A designed minibinder for the TubC N-terminal docking domain-containing protein of Thiothrix

The target is the TubC N-terminal docking domain-containing protein from Thiothrix, and the binder is a minibinder of 81 residues.

Target sequence: MSNPVMQIINDITATGARFVLDADGVGLDRIIPDDLLELARQHKFAIKRELEAQQAVIRAEGIRLLKVAAHGLPLDFPELQAFFEGDIHDFGSGGVSPAGIRKACEWFAYVYPAWRAQQ

Starting binder sequence: SYEELIDKMMKLAKEVRKNAKNVEDKKKIVEGQGDKELEKIAKKVIEENPEEKNIYFLLYLILKRSRLELREKRRERRKKI

This is the structural model for those sequences.
Amino acid sequence: MSNPVMQIINDITATGARFVLDADGVGLDRIIPDDLLELARQHKFAIKRELEAQQAVIRAEGIRLLKVAAHGLPLDFPELQAFFEGDIHDFGSGGVSPAGIRKACEWFAYVYPAWRAQQ
Amino acid sequence: SYEELIDKMMKLAKEVRKNAKNVEDKKKIVEGQGDKELEKIAKKVIEENPEEKNIYFLLYLILKRSRLELREKRRERRKKI
């Protein structure tokens, strides 16, 4: 039996809507039925807490993907991590995908040696 | 999308590396891509850094600016609970 907050989240995402979580609060990327919206507002803090927990798990996965993608590249890892910090933050909110992170790491690996050689 | 942006930036980096011999020719390649939004950002970045001779650093700046604009567009479409 799922907890009530997860059921509300699942019901909303089943409509096709996606949650948007940022420092200002919680939002949705589209209009949903009024009864679902009212229910979400009644549980706003619990929904935010659950989404933050899920985002933390997704962020950890994004960092893991970054380390995997960087493996064997001639990169300064702290600089690479700083470069992707915003992308890792957006990972899981629908703006940055695992494929996107891998592609960005490949781009950076292609560019970075030439960049440093011209210093 | 983010993936599409990275694909375009990879194509651009490869073209710059293979087809241009000097900084001015590389800047022309970067400014002449055919994607209106990327060209606009690229021209602005190059204009803001007129003495920068490291084209690969300029590509990094272009990617960074483009990512910020994508993020801001997504936030503007949000409806608050």

All structures and outcomes below were computed, and none was measured in the laboratory.

The first step made three mutations in the binder: E to F at position 3 and R to Q at position 17, both in helix 1, and K to A at position 79, in the C-terminal loop. E3 had hydrogen-bonded to the target's S97, R17 had packed against its Y110, and K79 had paired backbone to backbone with its L28. The triple mutant was strongly disfavored by the calculation, so the starting design remained the current lead. The variant had no reliably predicted placement, which leaves its contacts unknown. All three mutations removed a charge, which may have contributed.

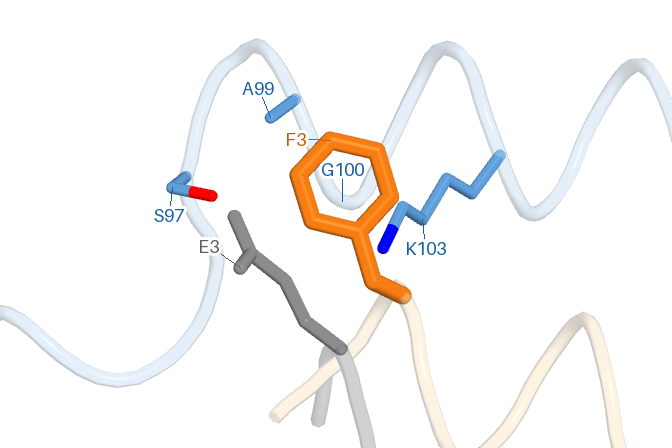
E to F at position 3 of the binder, with the old side chain gray, the new one orange and the target's S97, A99, G100 and K103 blue; the variant is laid onto the earlier design's pose. Dashes in these pictures mark polar contacts in a single prediction; the text counts only contacts that most of the models share.

The second step combined I to V at position 6 in helix 1, Y to M at position 60 in helix 4, and I to L at position 81, the last residue. I6 had packed on the target's K103 and A104, and Y60 on its F83 and W115. I81 had reached F19, V26, G27, L28, A40 and R41, with a backbone pairing to V26. The calculation favored this variant, which became the current lead. V6 kept its predecessor's contacts, and L81 kept the pairing but touched fewer residues. M60 now met F83, W107, F108, V111, Y112 and W115. A flexible, nonpolar methionine probably suits that largely aromatic pocket, though the three mutations were not tested apart.

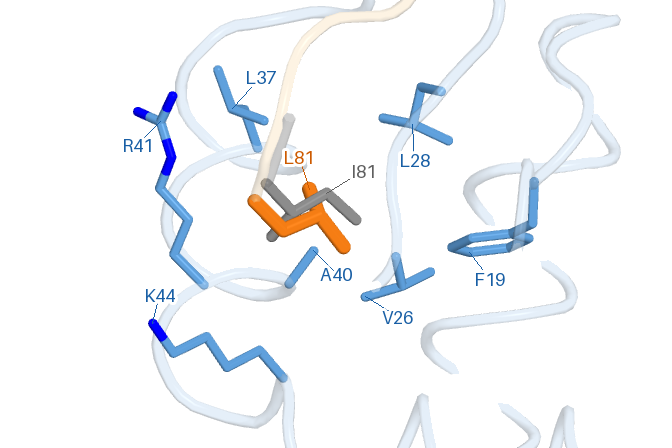
I to L at position 81 of the binder, with the target's F19, V26, L28, L37, A40, R41 and K44.

The third step changed Y to W at position 2, R to Q at position 71 and R to K at position 78. In the current lead, Y2 hydrogen-bonded to the target's D87 and packed on D87, F91 and V96. R71 hydrogen-bonded to the backbone of G86, while R78 formed a salt bridge with D22 and lay against V20 and G27. The variant scored far below the current lead, which was kept. Again no trustworthy pose emerged. Tryptophan lacks tyrosine's hydroxyl, so the bond to D87 may have suffered, but the separate effects cannot be told apart.

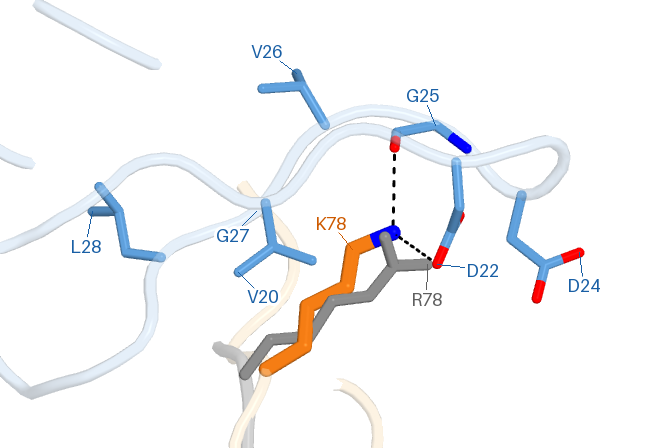
R to K at position 78 of the binder, with the target's V20, D22, D24, G25, V26, G27 and L28.

In the fourth step, L became F at position 63 and K became E at position 64, both in helix 4, and K became R at position 79. L63 had packed on the target's F83 and W107, K64 on F83, and K79 had held its backbone pairing with L28. The new variant came out ahead in the prediction and replaced the current lead. F63 touched F84 as well as F83 and W107, E64 stayed against F83, and R79 kept the pairing despite lying near the target's like-charged R41. Nearby, the binder's R67 gained contacts with F83 and F84 but lost a salt bridge with D90. The larger aromatic ring at position 63 offers more surface to the target's aromatic residues, a likely but unisolated benefit.

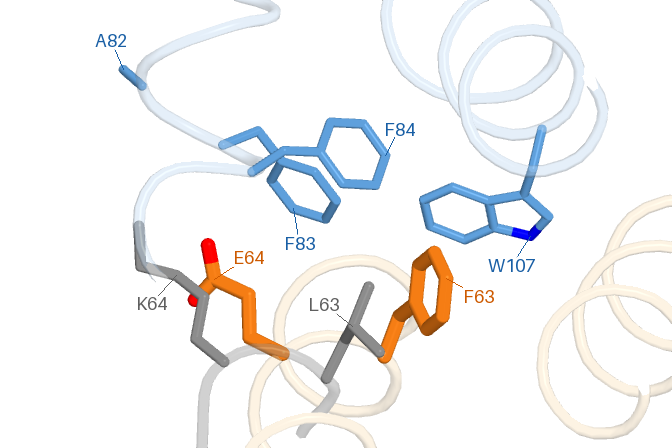
L to F at position 63 and K to E at position 64 of the binder, with the target's A82, F83, F84 and W107.

The fifth step put Y in place of R at positions 17 and 74, and K in place of R at position 77. R17 hydrogen-bonded to the backbone of the target's Y110 and packed on that residue; R74 only grazed G95, and R77 only grazed L28 and D29. This was a much poorer predicted binder, and the current lead stood. Y17 still packed on Y110 but lost the hydrogen bond, Y74 had no lasting contact, and K77 behaved like R77. The binder's E3 also lost its salt bridge with the target's K103. These modest changes do not fully explain so large a drop.

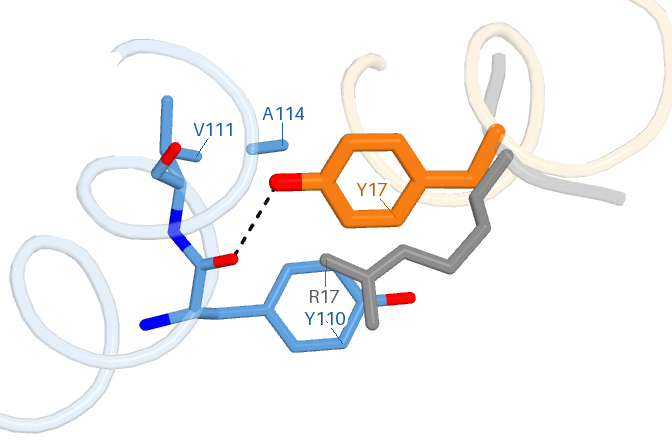
R to Y at position 17 of the binder, with the target's Y110, V111 and A114.

The sixth step introduced V to K at position 6, D to Y at position 7 and R to M at position 79. V6 packed on the target's K103 and A104, D7 formed a salt bridge with K103, and R79 paired through its backbone with L28. The calculation heavily disfavored the result, leaving the current lead in place. The complex could not be placed with confidence. Charge offers a plausible reason: one mutation set a lysine near K103, and another removed the acid that had paired with it.

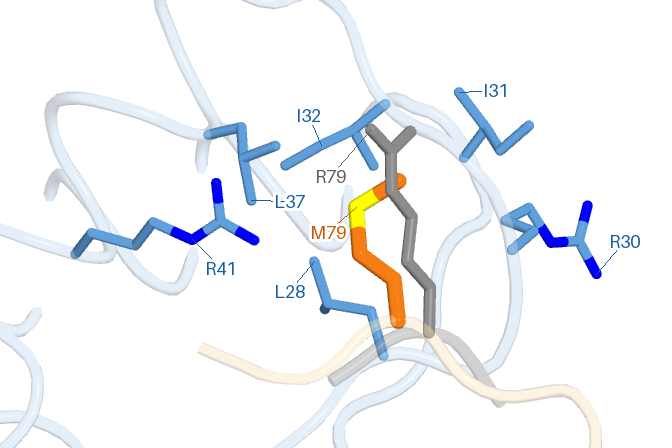
R to M at position 79 of the binder, with the target's L28, R30, I31, I32, L37 and R41.

The seventh step paired R to K at positions 17 and 67 with F to S at position 57. R17 bonded to the backbone of the target's Y110, and F57 packed on W115. R67 joined a salt bridge with D87 to a hydrogen bond with the backbone of F83 and packing on F83 and F84. The variant scored level with the current lead, which was not replaced. K17 still packed on Y110, S57 exchanged packing on W115 for a hydrogen bond, and K67 kept the salt bridge but lost both phenylalanines. Retaining the positive charges may have helped offset the lost contacts.

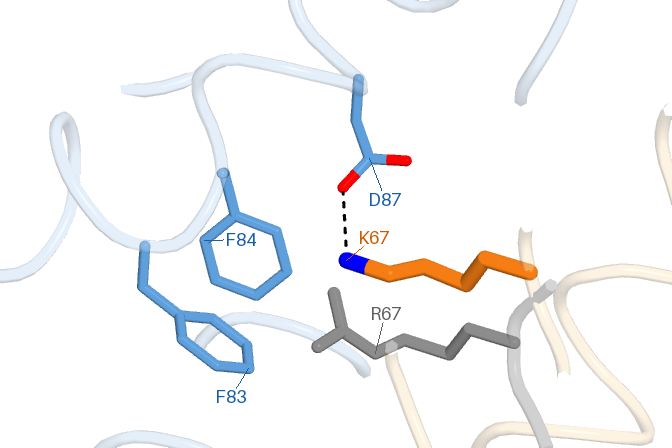
R to K at position 67 of the binder, with the target's F83, F84 and D87.

The eighth step tried R to I at position 17, Y to D at position 56 and R to N at position 78. R17 had its contacts with the target's Y110, Y56 packed on V111, A114, W115 and Q118, and R78 formed a salt bridge with D22 while touching V20. The trio came out behind in the prediction, and the current lead stayed. I17 gained packing on V111 and A114, whereas D56 lost V111 but hydrogen-bonded to Q118. N78 kept only V20. Asparagine has no charge to pair with D22, which may be part of the loss.

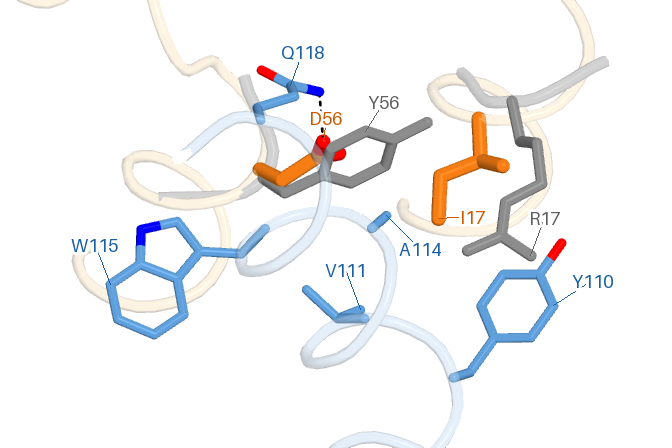
Y to D at position 56 and R to I at position 17 of the binder, with the target's Y110, V111, A114, W115 and Q118.

The ninth step altered helix 4 with F to D at position 57, M to H at position 60 and R to M at position 67. F57 packed on the target's W115, M60 filled the space between F83, W107, V111, Y112 and W115, and R67 engaged F83, F84 and D87. The variant was a far poorer predicted binder, so the current lead was retained. D57 still touched W115 and hydrogen-bonded to it, but H60 reached only F83, and M67 merely brushed D87. The more polar histidine may fit the aromatic pocket less well, though no single mutation can be blamed.

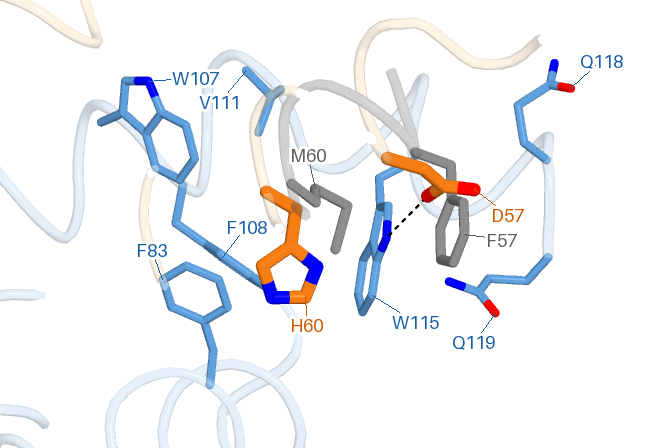
M to H at position 60 and F to D at position 57 of the binder, with the target's F83, W107, F108, V111, W115, Q118 and Q119.

The tenth step consisted of L to N at position 59, R to I at position 67 and E to L at position 76. L59 lightly touched the target's W107, R67 held F83, F84 and D87, and E76 packed on D29 despite their like charges. The prediction fell far behind the current lead, which was unchanged. None of the three new side chains made a lasting contact. Isoleucine cannot form the salt bridge that arginine made with D87, a probable contributor.

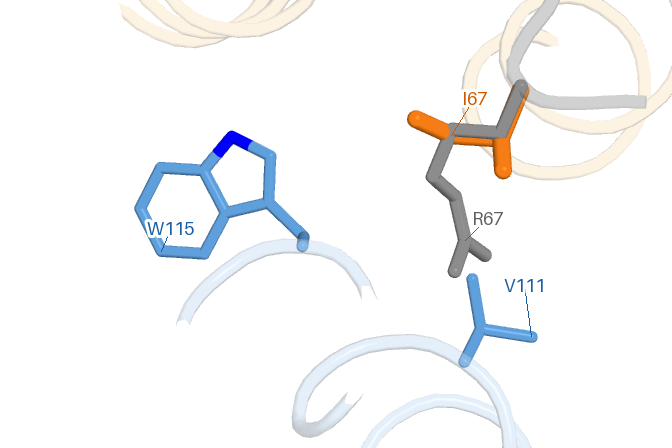
R to I at position 67 of the binder, with the old binder laid onto the new pose and the target's V111 and W115.

The eleventh step made Y to N at position 2, N to S at position 54 and Y to F at position 56. Y2 bonded to the target's D87 and packed on D87, F91 and V96; N54 bonded to the backbone of W115; Y56 packed on V111, A114, W115 and Q118. The calculation strongly disfavored the variant, and the current lead held. With no dependable pose, the lost contacts cannot be traced. Asparagine's lack of an aromatic ring at position 2 is one possible factor.

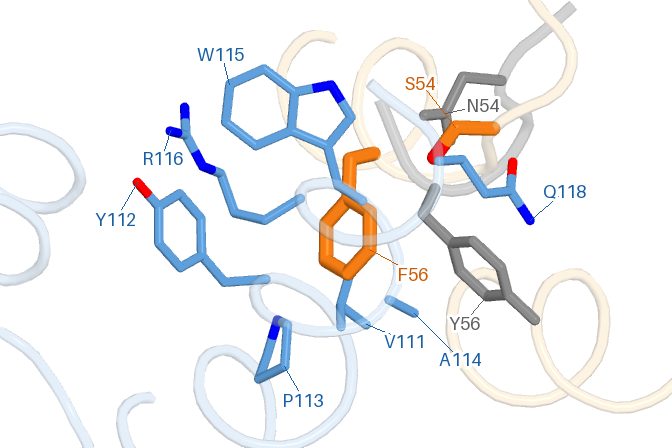
Y to F at position 56 and N to S at position 54 of the binder, with the target's V111, Y112, P113, A114, W115, R116 and Q118; the variant is laid onto the earlier design's pose.

The twelfth step joined E to L at position 3, M to K at position 60 and F to N at position 63. E3 formed a salt bridge with the target's K103 and packed on G100, M60 sat among F83, W107, V111, Y112 and W115, and F63 packed on F83, F84 and W107. The result scored far below the current lead, which remained. L3 kept only G100, K60 only F83, and N63 nothing lasting. Placing polar side chains at two positions facing aromatic residues probably hurt.

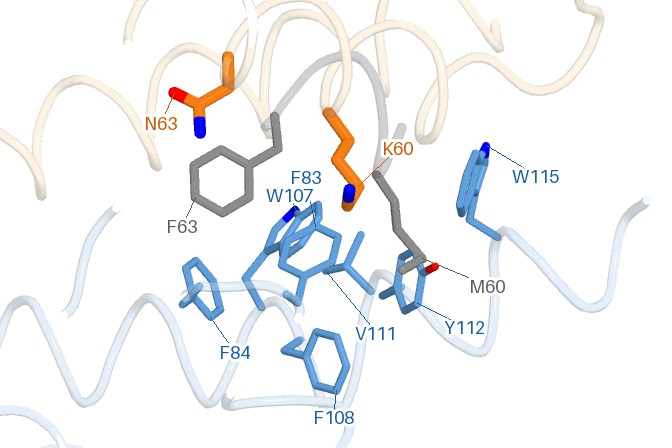
M to K at position 60 and F to N at position 63 of the binder, with the target's F83, F84, W107, F108, V111, Y112 and W115.

The thirteenth step brought in E to R at position 64, R to P at position 71 and R to Q at position 79. E64 packed on the target's F83, R71 bonded to the backbone of G86 and formed a salt bridge with D87, and R79 paired by backbone with L28 near R41. The prediction was essentially unchanged, and the current lead was kept. R64 still packed on F83, and P71 lost its contacts. Q79 kept the pairing, packed on I31 and L37 and bonded to the backbone of I32. The binder's K73 now bonded to the backbone of G86 and formed a salt bridge with D90, perhaps compensating for the loss of R71.

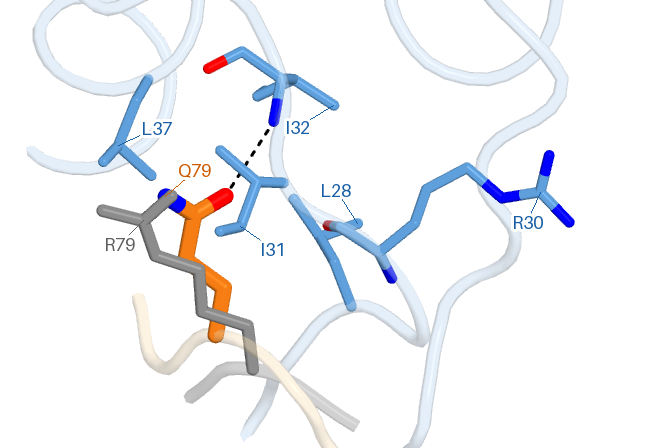
R to Q at position 79 of the binder, with the target's L28, R30, I31, I32 and L37.

The fourteenth step used E to D at position 3, F to M at position 63 and R to E at position 67. E3 paired with the target's K103, F63 packed on F83, F84 and W107, and R67 formed its salt bridge with D87 beside F83 and F84. This variant was far behind in the prediction, and the current lead persisted. D3 made only slight contact with S97, G100 and K103, M63 lost F84, and E67 sat near D87. Replacing attraction with repulsion between like charges at D87 is a likely contributor.

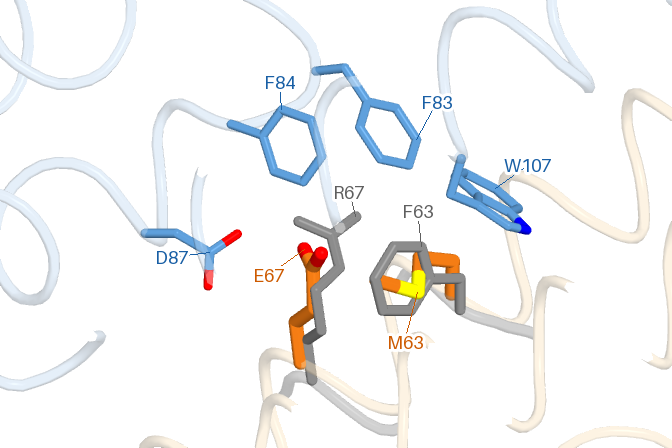
R to E at position 67 and F to M at position 63 of the binder, with the target's F83, F84, D87 and W107.

The fifteenth step set N to P at position 54, F to Y at position 63 and R to E at position 67. N54 bonded to the backbone of the target's W115, F63 packed on F83, F84 and W107, and R67 paired with D87. The calculation disfavored the combination by a wide margin, so the current lead was not displaced. No pose was predicted reliably. The acid at position 67 would again be expected to suit D87 poorly, but the other two mutations may also have mattered.

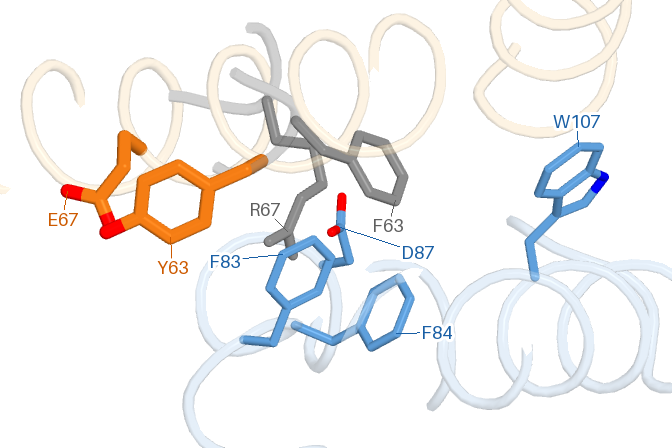
F to Y at position 63 and R to E at position 67 of the binder, with the target's F83, F84, D87 and W107.

The sixteenth step made F to Y at position 57, R to S at position 67 and R to K at position 78. F57 packed on the target's W115, R67 engaged F83, F84 and D87, and R78 paired with D22 and touched V20. The variant was about as good a predicted binder as the current lead, which it did not replace. Y57 still packed on W115, S67 barely met D87, and K78 kept the salt bridge while losing V20. Conserved aromaticity at position 57 and charge at position 78 may explain much of the tolerance.

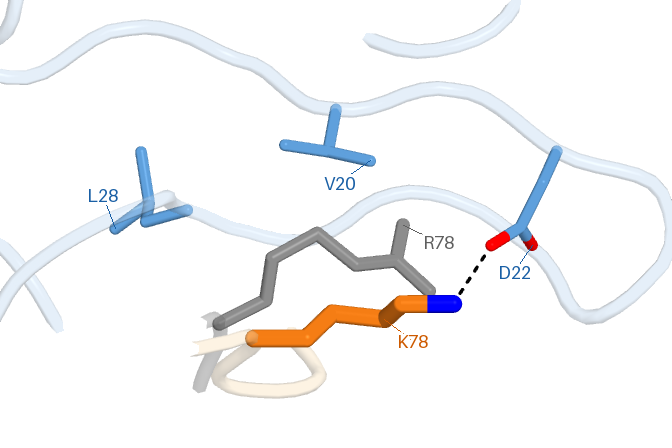
R to K at position 78 of the binder, with the target's V20, D22 and L28.

The best design overall was therefore the one from the fourth step, which the calculation ranked far above the start. It carries V6, M60, F63, E64, R79 and L81.

Final binder sequence: SYEELVDKMMKLAKEVRKNAKNVEDKKKIVEGQGDKELEKIAKKVIEENPEEKNIYFLLMLIFERSRLELREKRRERRRKL

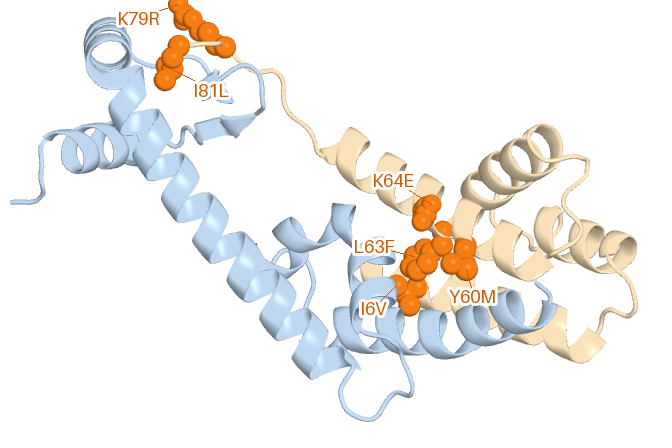
The whole final complex, with the target pale blue, the binder pale orange and the side chains that differ from the start shown as orange spheres.

For this target, the predictions favor a helix 4 that presents nonpolar bulk to the aromatic surface around F83, F84, W107 and W115. Position 60 did best with methionine, while histidine and lysine appeared only in much poorer combinations. Position 63 did best with phenylalanine; asparagine, methionine and tyrosine all came in strongly disfavored sets. Position 57 tolerated serine and tyrosine, so its ring is not essential, but aspartate was part of a poor set.

Charge matters around this core. Near K103, the leads kept a small nonpolar residue at position 6 and acids at positions 3 and 7. Near D87, position 67 accepted lysine and even serine, so its salt bridge seems useful rather than indispensable; glutamate there is best avoided. At position 78, a positive residue facing D22 is the safer choice: lysine held level in one combination, though it also appeared in a failed one. At position 17, lysine was tolerated, while glutamine, tyrosine and isoleucine came in poorer sets.

Y2, N54 and Y56 are best left alone, since every set that changed them was predicted to be worse. Position 64 tolerated either charge, and position 79 accepted arginine or glutamine while its backbone pairing with L28 persisted. Because the mutations were always made in threes, these remain leanings about single positions, not proofs.